# Sequence changes in a minibinder against a Psychrobacter thioesterase

The target was a thioesterase from Psychrobacter.

Target sequence: MYPYLRYTRSIVHAVIANKKGQSLDLVQTSEVIVRCSLTDLDPMLEMNNGRVLTVYDIGRTDFIIRTGLGRLLLKKRWGMVVAGSTIQYRRRIRFLDKVTIKTHIAGIDKRWIYLEHSMWVKGQPCSSMLLRTGVTEGGKVIDTTRVLKGLGKEDWELPPTGYVAEWITSDADRPWPPQS

Starting binder: MDLDDFVVLFAYKDKDKDGDEFEVFLLKPKEGSKYDPKYIYILVILEDGEVLVIYNGEVYNLN

Modelled complex:
């Protein structure tokens, strides 16, 4: 089940932060804190792998609202799509753990904005995700230069490098339709 | 805005990062109301009495 209370809390906290002048520059990292609840757990008593993805949505919401990206999308009638992801699960997240969710842009190319998410408990990294996202107009992914211009960041360049670039290359060779 | 046109889905009290208290109501328009039923409305009552309404990505001050 999608965590509607957590989602609402993230929206309201981000809106209040913006009202108080605590917005984020697009180059900054969003941080949001959630508690691991019983409904997050799998039979092994750790946060379910699929729930990790939905909890990352909570952090992404804060980033989108506080950077002004969300307002831009609505004003332009643009959409946003998730085109792919890769995720690591390195440390268990247990009941009542205080999870810090971090979100920032890790790379931008002509079509895609790559977001890096991470989950931390007591200063220790537990999970990391690289997410390929795109902005759409009429169902088609638009050039990211239009998005950056709309945010006053037309001079900002963050081409994918390192593991992000390697993932892009590797992922481009995955067959479509899938072979099995 | 007339709260009689809405069903309260849930409500809670919270604090922002500065410790300032606020109260939140998640609202669904009732059938037959003038409000667009495809939206969920978030009403926020700030400590100073200021009232915000959030829906469709916009923030409105009712004061």
């Amino acid at each position: 089940m999608y965590p509607y209370l957590r989602y609402t809390r993230s929206i309201v906290h981000a809106v209040i932060a913006n009202k108080k002048g605590q917005s984020l520059d697009l180059v900054q990292t969003s941080e949001v804190i959630v508690r691991c609840s019983l409904t997050d757990l799998d039979p092994m008593l750790e946060m379910n792998n699929g729930r990790v993805l939905t909890v990352y949505d909570i952090g992404r919401t804060d980033f989108i609202i506080r950077t002004g990206l969300g307002r831009l999308l609505l004003k332009k009638r643009w959409g946003m799509v998730v085109a792919g992801s890769t995720i690591q699960y390195r440390r268990r997240i247990r009941f009542l753990d205080k999870v810090t969710i971090k979100t920032h842009i890790a790379g931008i190319d002509k079509r895609w904005i790559y977001l890096e998410h991470s989950m931390w408990v007591k200063g220790q990294p537990c999970s990391s995700m690289l997410l390929r996202t795109g902005v759409t107009e009429g169902g088609k992914v638009i050039d990211t230069t239009r998005v950056l211009k709309g945010l006053g960041k037309e001079d900002w360049e963050l081409p994918p490098t390192g593991y992000v670039a390697e993932w892009i290359t590797s992922d481009a060779d995955r067959p479509w339709p899938p072979q099995s | 805005m007339d709260l009689d046109d809405f069903v309260v889905l849930f409500a809670y009290k919270d604090k922002d990062k500065d410790g300032d208290e606020f109260e939140v109501f998640l609202l669904k328009p009732k059938e037959g109301s003038k409000y667009d039923p495809k939206y969920i409305y978030i009403l926020v009552i700030l400590e100073d009495g200021e009232v915000l309404v959030i829906y469709n990505g916009e923030v409105y001050n009712l004061n």

All structures and binding outcomes below were computed, and none was measured.

## Round 1

Binder aspartate 16, which lay against target Ile16 and formed a salt bridge with Lys20, was changed to serine. Predicted binding was greatly reduced relative to the starting design. The variant could not be placed confidently, plausibly because short, neutral serine could not sustain the salt bridge.

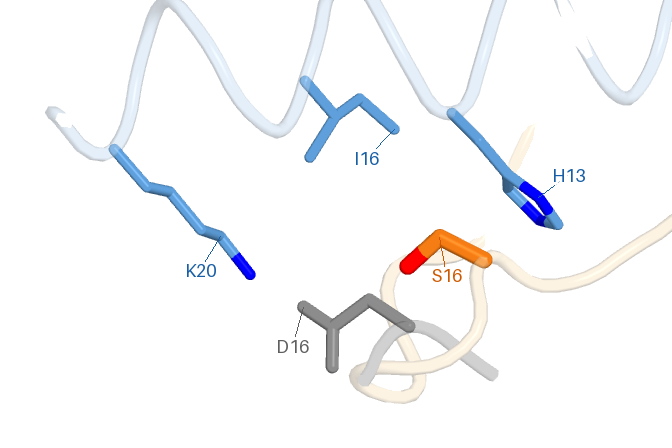
Aspartate 16 (gray) to serine (orange), with target His13, Ile16 and Lys20 in blue. In every panel, a dashed line is a polar contact in that particular model; only those that persist from model to model count as bonds in the text.

## Round 2

Binder aspartates 16 and 18 were both changed to glutamate. Each had paired with target Lys20, and they also contacted Ile16 and Gln22, respectively. The variant ranked far worse. No reliable pose emerged despite the conserved charges, suggesting that side-chain length mattered at one or both positions.

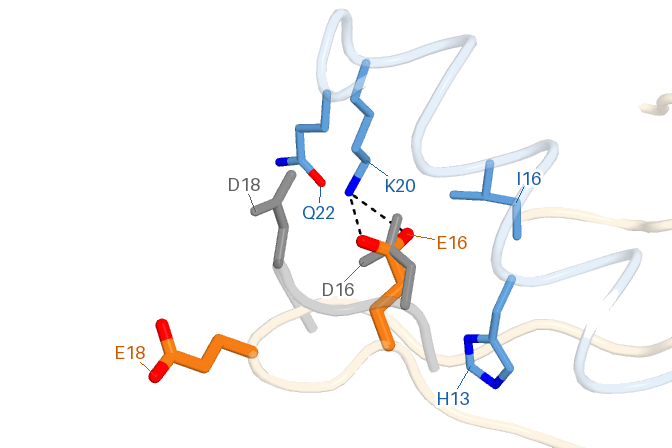
Aspartates 16 and 18 to glutamate, with target His13, Ile16, Lys20 and Gln22.

## Round 3

Binder tyrosine 12, which rested on target Leu5 and Arg9, was changed to arginine. This design was predicted to bind worse. Arg12 kept only the Leu5 contact, while binder Leu52 met target Lys19. A positive side chain probably suited the neighbourhood of Arg9 less than an aromatic ring did.

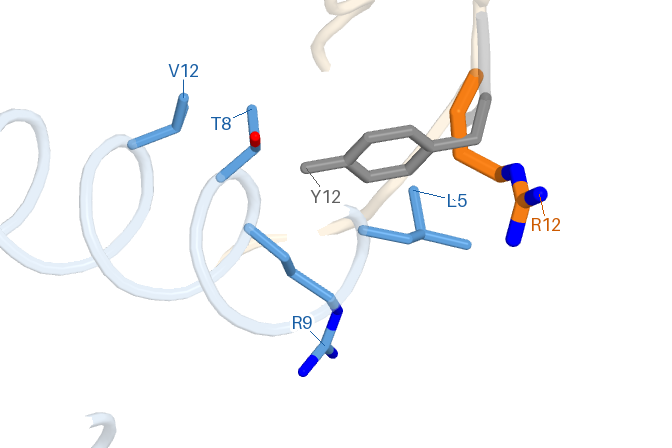
Tyrosine 12 to arginine, with target Leu5, Thr8, Arg9 and Val12.

## Round 4

Two binder partners of target Lys20 were changed: aspartate 16 to glutamate and aspartate 20 to tyrosine. Predicted binding was reduced. In a shifted pose, both new residues touched target Ile16, and Glu16 hydrogen-bonded to target His13. Neither paired with Lys20, which may explain the decline.

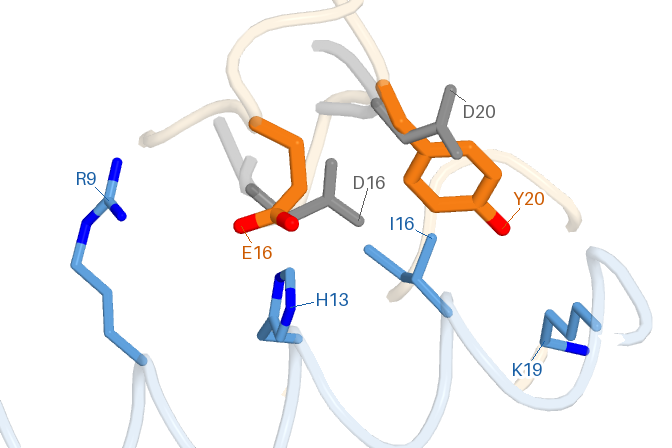
Aspartate 16 to glutamate and aspartate 20 to tyrosine, with the old binder overlaid on the new pose beside target Arg9, His13, Ile16 and Lys19.

## Round 5

This round changed binder tyrosine 12 to asparagine, aspartate 14 to tryptophan and glutamate 50 to glutamine. On the target, the tyrosine had touched Leu5 and Arg9, the aspartate Arg9 and His13, and the glutamate Lys19. The combination ranked worse. Asn12 made no lasting contact, Trp14 leaned on target Arg9, and Gln50 only grazed target Lys19. Lost salt bridges and thinner hydrophobic packing probably both contributed.

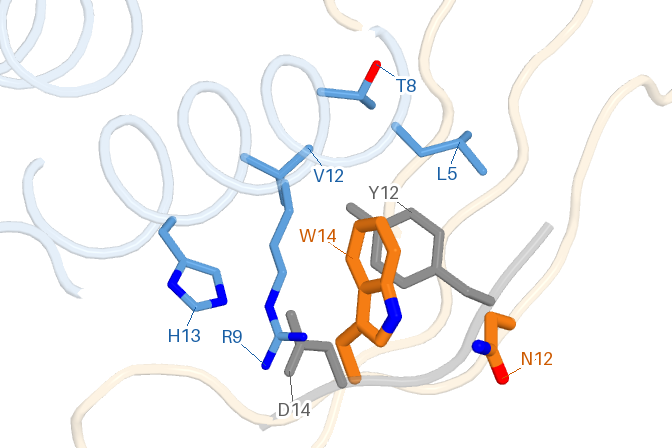
Aspartate 14 to tryptophan and tyrosine 12 to asparagine, with target Leu5, Thr8, Arg9, Val12 and His13.

## Round 6

Binder aspartate 16 was changed to glutamine, valine 59 to isoleucine and asparagine 61 to tyrosine. The aspartate had engaged target Ile16 and Lys20, the valine Val15, and the asparagine, marginally, Lys19. Predicted binding was sharply reduced, leaving no dependable pose. Neutralizing position 16 was a plausible cause, although it was not isolated here.

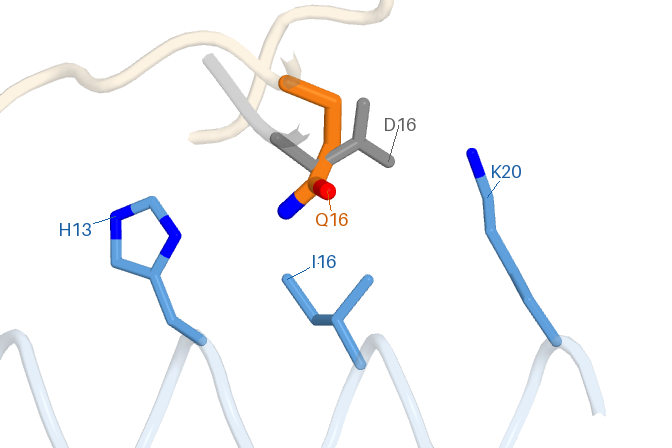
Aspartate 16 to glutamine, with the variant overlaid on the earlier pose beside target His13, Ile16 and Lys20.

## Round 7

Binder aspartate 14 was changed to glutamate and phenylalanine 22 to leucine. The aspartate had bonded to target Arg9 and His13, while the ring covered Val12, His13 and Ile16. The pair ranked worse. Glu14 preserved both polar interactions, whereas Leu22 reached only target Ile16, which binder Leu46 no longer touched. Either change could have been responsible.

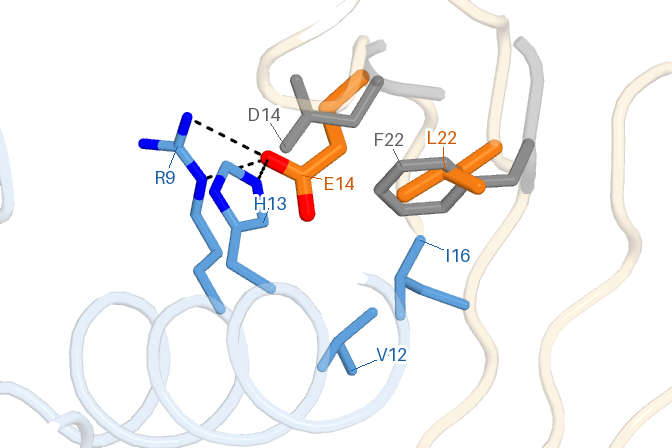
Aspartate 14 to glutamate and phenylalanine 22 to leucine, with target Arg9, Val12, His13 and Ile16.

## Round 8

The binder changes were aspartate 16 to methionine, glutamate 50 to isoleucine and isoleucine 54 to glycine. The acids had paired with target Lys20 and Lys19, respectively, and the isoleucine had covered Ile11 and Val15. The variant was predicted to bind worse. It adopted a different pose, with Met16 against target His13 and the other two positions disengaged, probably reflecting the removal of both charged and hydrophobic anchors.

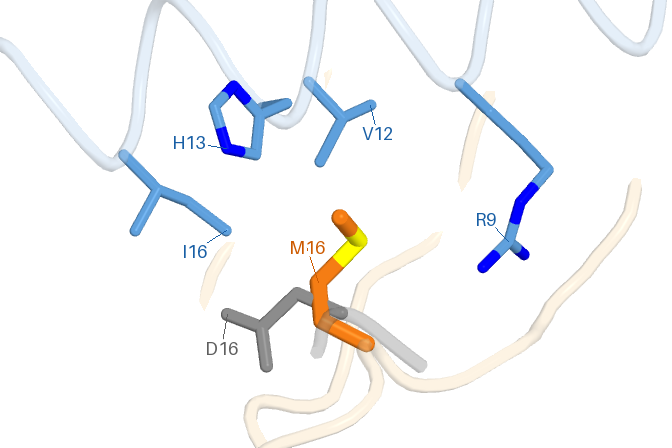
Aspartate 16 to methionine, with the old binder overlaid on the new pose beside target Arg9, Val12, His13 and Ile16.

## Round 9

Binder phenylalanine 22, which spanned target Val12, His13 and Ile16, was changed to tyrosine. Predicted binding was essentially unchanged, and the change was not kept. Tyr22 still covered target Val12 and Ile16, so the added hydroxyl seemed tolerated, although binder positions 14 and 22 lost interactions with target His13.

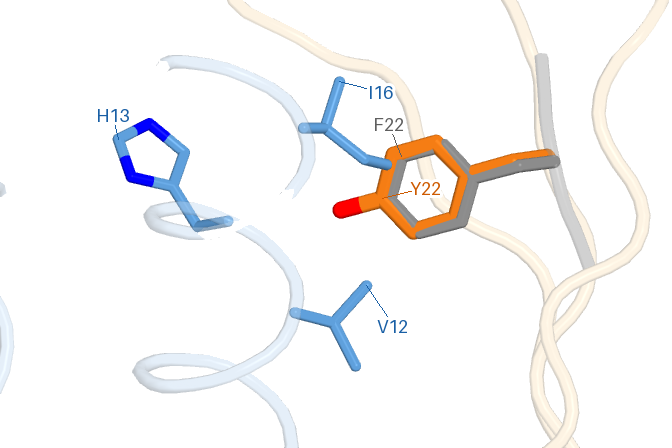
Phenylalanine 22 to tyrosine, with target Val12, His13 and Ile16.

## Round 10

Binder aspartate 16 was changed to glutamate, leucine 52 to tyrosine and asparagine 61 to leucine. The first had contacted target Ile16 and Lys20, and the others had only brushed Lys19. The result ranked far worse than the starting design, still the current lead. Without a trustworthy pose the cause was unclear, though earlier variants pointed to position 16.

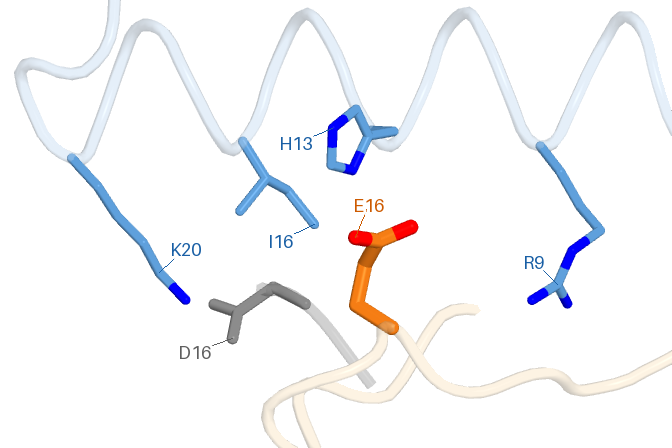
Aspartate 16 to glutamate, with target Arg9, His13, Ile16 and Lys20.

## Round 11

Three binder residues without persistent target contacts were changed: lysine 17 to arginine, valine 53 to leucine and glutamate 58 to aspartate. Predicted binding was improved, and all three were carried forward.

From its loop, Arg17 formed a salt bridge with target Asp62 and a hydrogen bond to the backbone of Glu31, despite the nearby positive charge of target Arg66. Leu53 remained disengaged, Asp58 grazed target Leu74, and binder Leu52 settled against target Lys19. Arginine's ability to bond to several partners offered a likely explanation, but no change was tested alone.

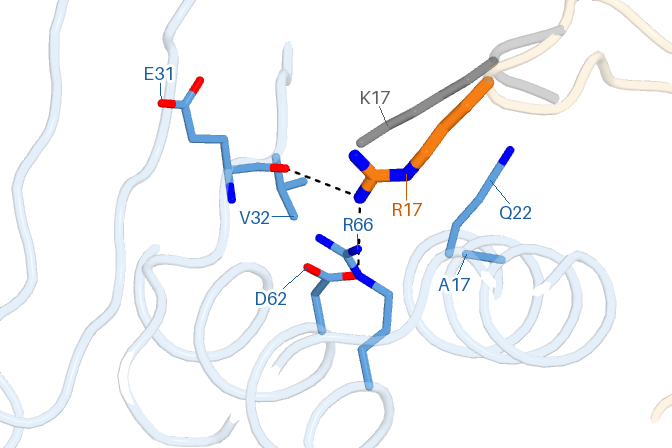
Lysine 17 to arginine, with target Ala17, Gln22, Glu31, Val32, Asp62 and Arg66.

## Round 12

Binder glutamate 21, which had no stable target contact, was changed to aspartate. The variant ranked about the same, so the current lead stood. Asp21 also stayed off the interface, which probably made the shortening inconsequential.

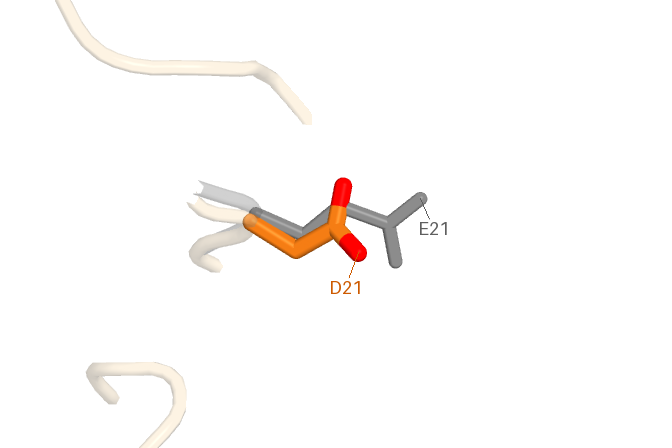
Glutamate 21 to aspartate, with no target residue near enough to draw.

## Round 13

Binder aspartate 14, salt-bridged to target Arg9 and hydrogen-bonded to His13, was changed to asparagine. The design was predicted to bind far worse. Asn14 lost the salt bridge and only skimmed His13. Because the two side chains were similar in size, the negative charge appeared to be the important feature.

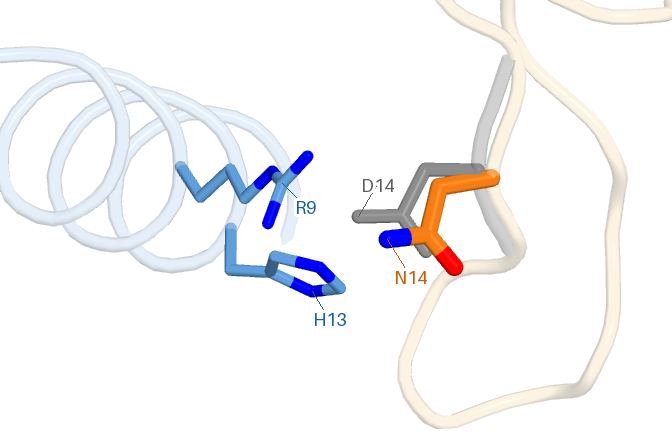
Aspartate 14 to asparagine, with target Arg9 and His13.

## Round 14

Binder aspartate 14 was changed to tyrosine, leucine 52 to methionine and asparagine 56 to tryptophan. The aspartate had held target Arg9 and His13, the leucine had touched Lys19, and the asparagine had brushed Leu74. Predicted binding was greatly reduced. No confident placement was found, consistent with a need for charge at position 14, though the other changes may have contributed.

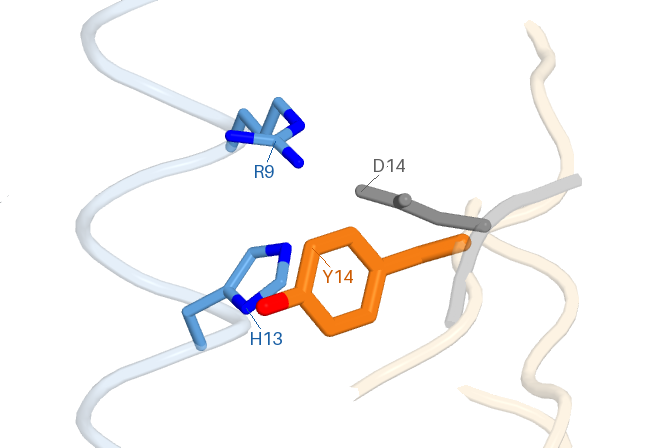
Aspartate 14 to tyrosine, with the variant overlaid on the earlier pose beside target Arg9 and His13.

## Round 15

Binder arginine 17 was changed to valine and phenylalanine 22 to asparagine. The arginine had bonded to target Glu31 and Asp62, and the ring had covered Val12, His13 and Ile16. This variant ranked worse than the current lead. Val17 instead touched target Ala17 and Gln22, while Asn22 scarcely reached target Ile16. The loss of polar bonds, hydrophobic cover or both probably accounted for the result.

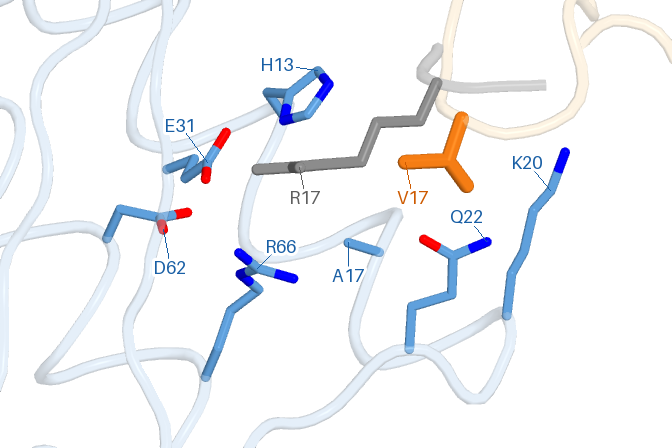
Arginine 17 to valine, with target His13, Ala17, Lys20, Gln22, Glu31, Asp62 and Arg66.

## Round 16

The binder changes were aspartate 16 to tryptophan, isoleucine 42 to histidine and isoleucine 54 to leucine. The aspartate had engaged target Ile16 and Lys20, and the isoleucines Thr8 and Val15, respectively. The design ranked far worse and lacked a reliable pose. A bulky, neutral residue at position 16 was one possible cause among the three.

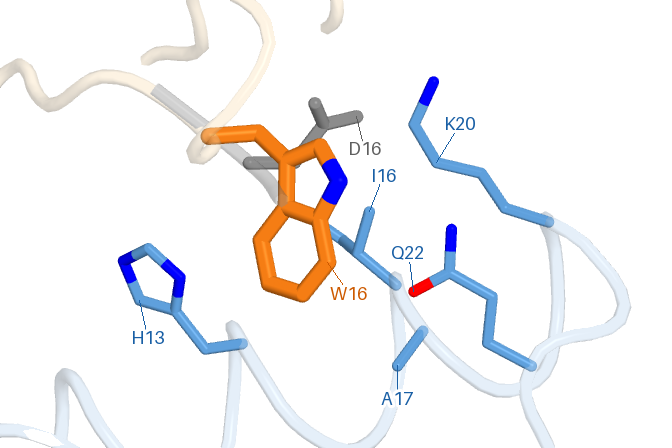
Aspartate 16 to tryptophan, with target His13, Ile16, Ala17, Lys20 and Gln22.

## Round 17

Binder phenylalanine 22, lying across target Val12, His13 and Ile16, was changed to isoleucine. The variant ranked better and became the current lead. Ile22 touched only target Ile16, but binder Tyr12 and Asp14 gained packing against target Arg9, and the binder's Lys15 backbone hydrogen-bonded to target His13. Hydrogen bonds to target Glu31 and Gln22 and a contact with Thr8 were lost.

Isoleucine's β-branched shape, well suited to strands, may have helped the neighbouring strand settle. Leucine had made the same direct contact in round 7, alongside another change, so that contact alone did not explain the gain.

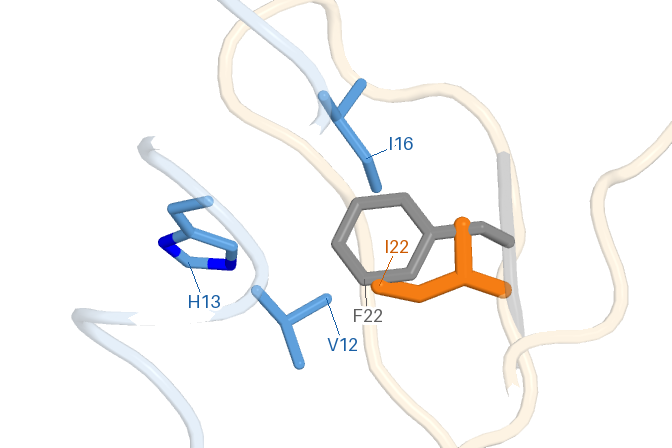
Phenylalanine 22 to isoleucine, with target Val12, His13 and Ile16.

## Round 18

Binder methionine 1 was changed to phenylalanine and aspartate 18 to tryptophan. The methionine had made no lasting contact, and the aspartate had paired with target Lys20. Predicted binding was improved, and both changes were kept. Phe1 stayed off the interface, whereas Trp18 lay against target Ala17, Lys20 and Gln22. Its broad ring may have outweighed the lost salt bridge, since two other binder acids still paired with Lys20, but the changes were not separated.

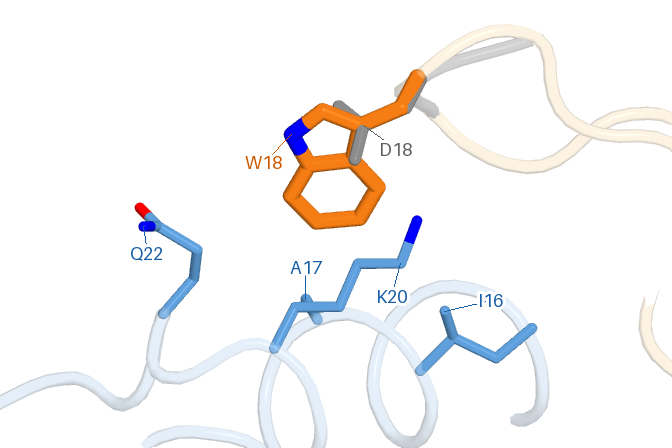
Aspartate 18 to tryptophan, with target Ile16, Ala17, Lys20 and Gln22.

## Final design and target preferences

The round 18 design was the overall best, ranking far better than the start with a confidently predicted interface. It carried Phe1, Arg17, Trp18, Ile22, Leu53 and Asp58.

Final binder: FDLDDFVVLFAYKDKDRWGDEIEVFLLKPKEGSKYDPKYIYILVILEDGEVLLIYNGDVYNLN

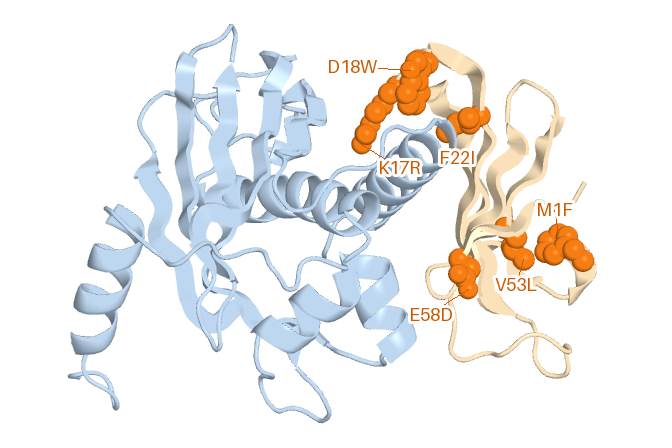
The final complex, with the target pale blue, the binder pale orange and side chains differing from the start as orange spheres.

The predictions favored a binder sheet laid along the target helix, with acids facing its positive residues. Binder Asp14 paired with target Arg9, Asp16 and Asp20 with target Lys20, and Glu50 with target Lys19. Farther out, binder Asp58 paired with target Arg71 and Lys75, and Arg17 with target Asp62.

They also favored nonpolar cover for that helix: aromatic binder Phe10 and Tyr12 over target Leu5, and aliphatic side chains at binder positions 22, 24, 44, 46, 54 and 59 over target Val12, Val15 and Ile16. Isoleucine was preferred to phenylalanine at position 22, while loop residues Arg17 and Trp18 were supported only in combination with other changes.

The predictions argued against arginine at binder position 12 and, above all, against replacing Asp14 or Asp16. Every variant lacking either aspartate ranked worse, including combinations that preserved the charge with glutamate.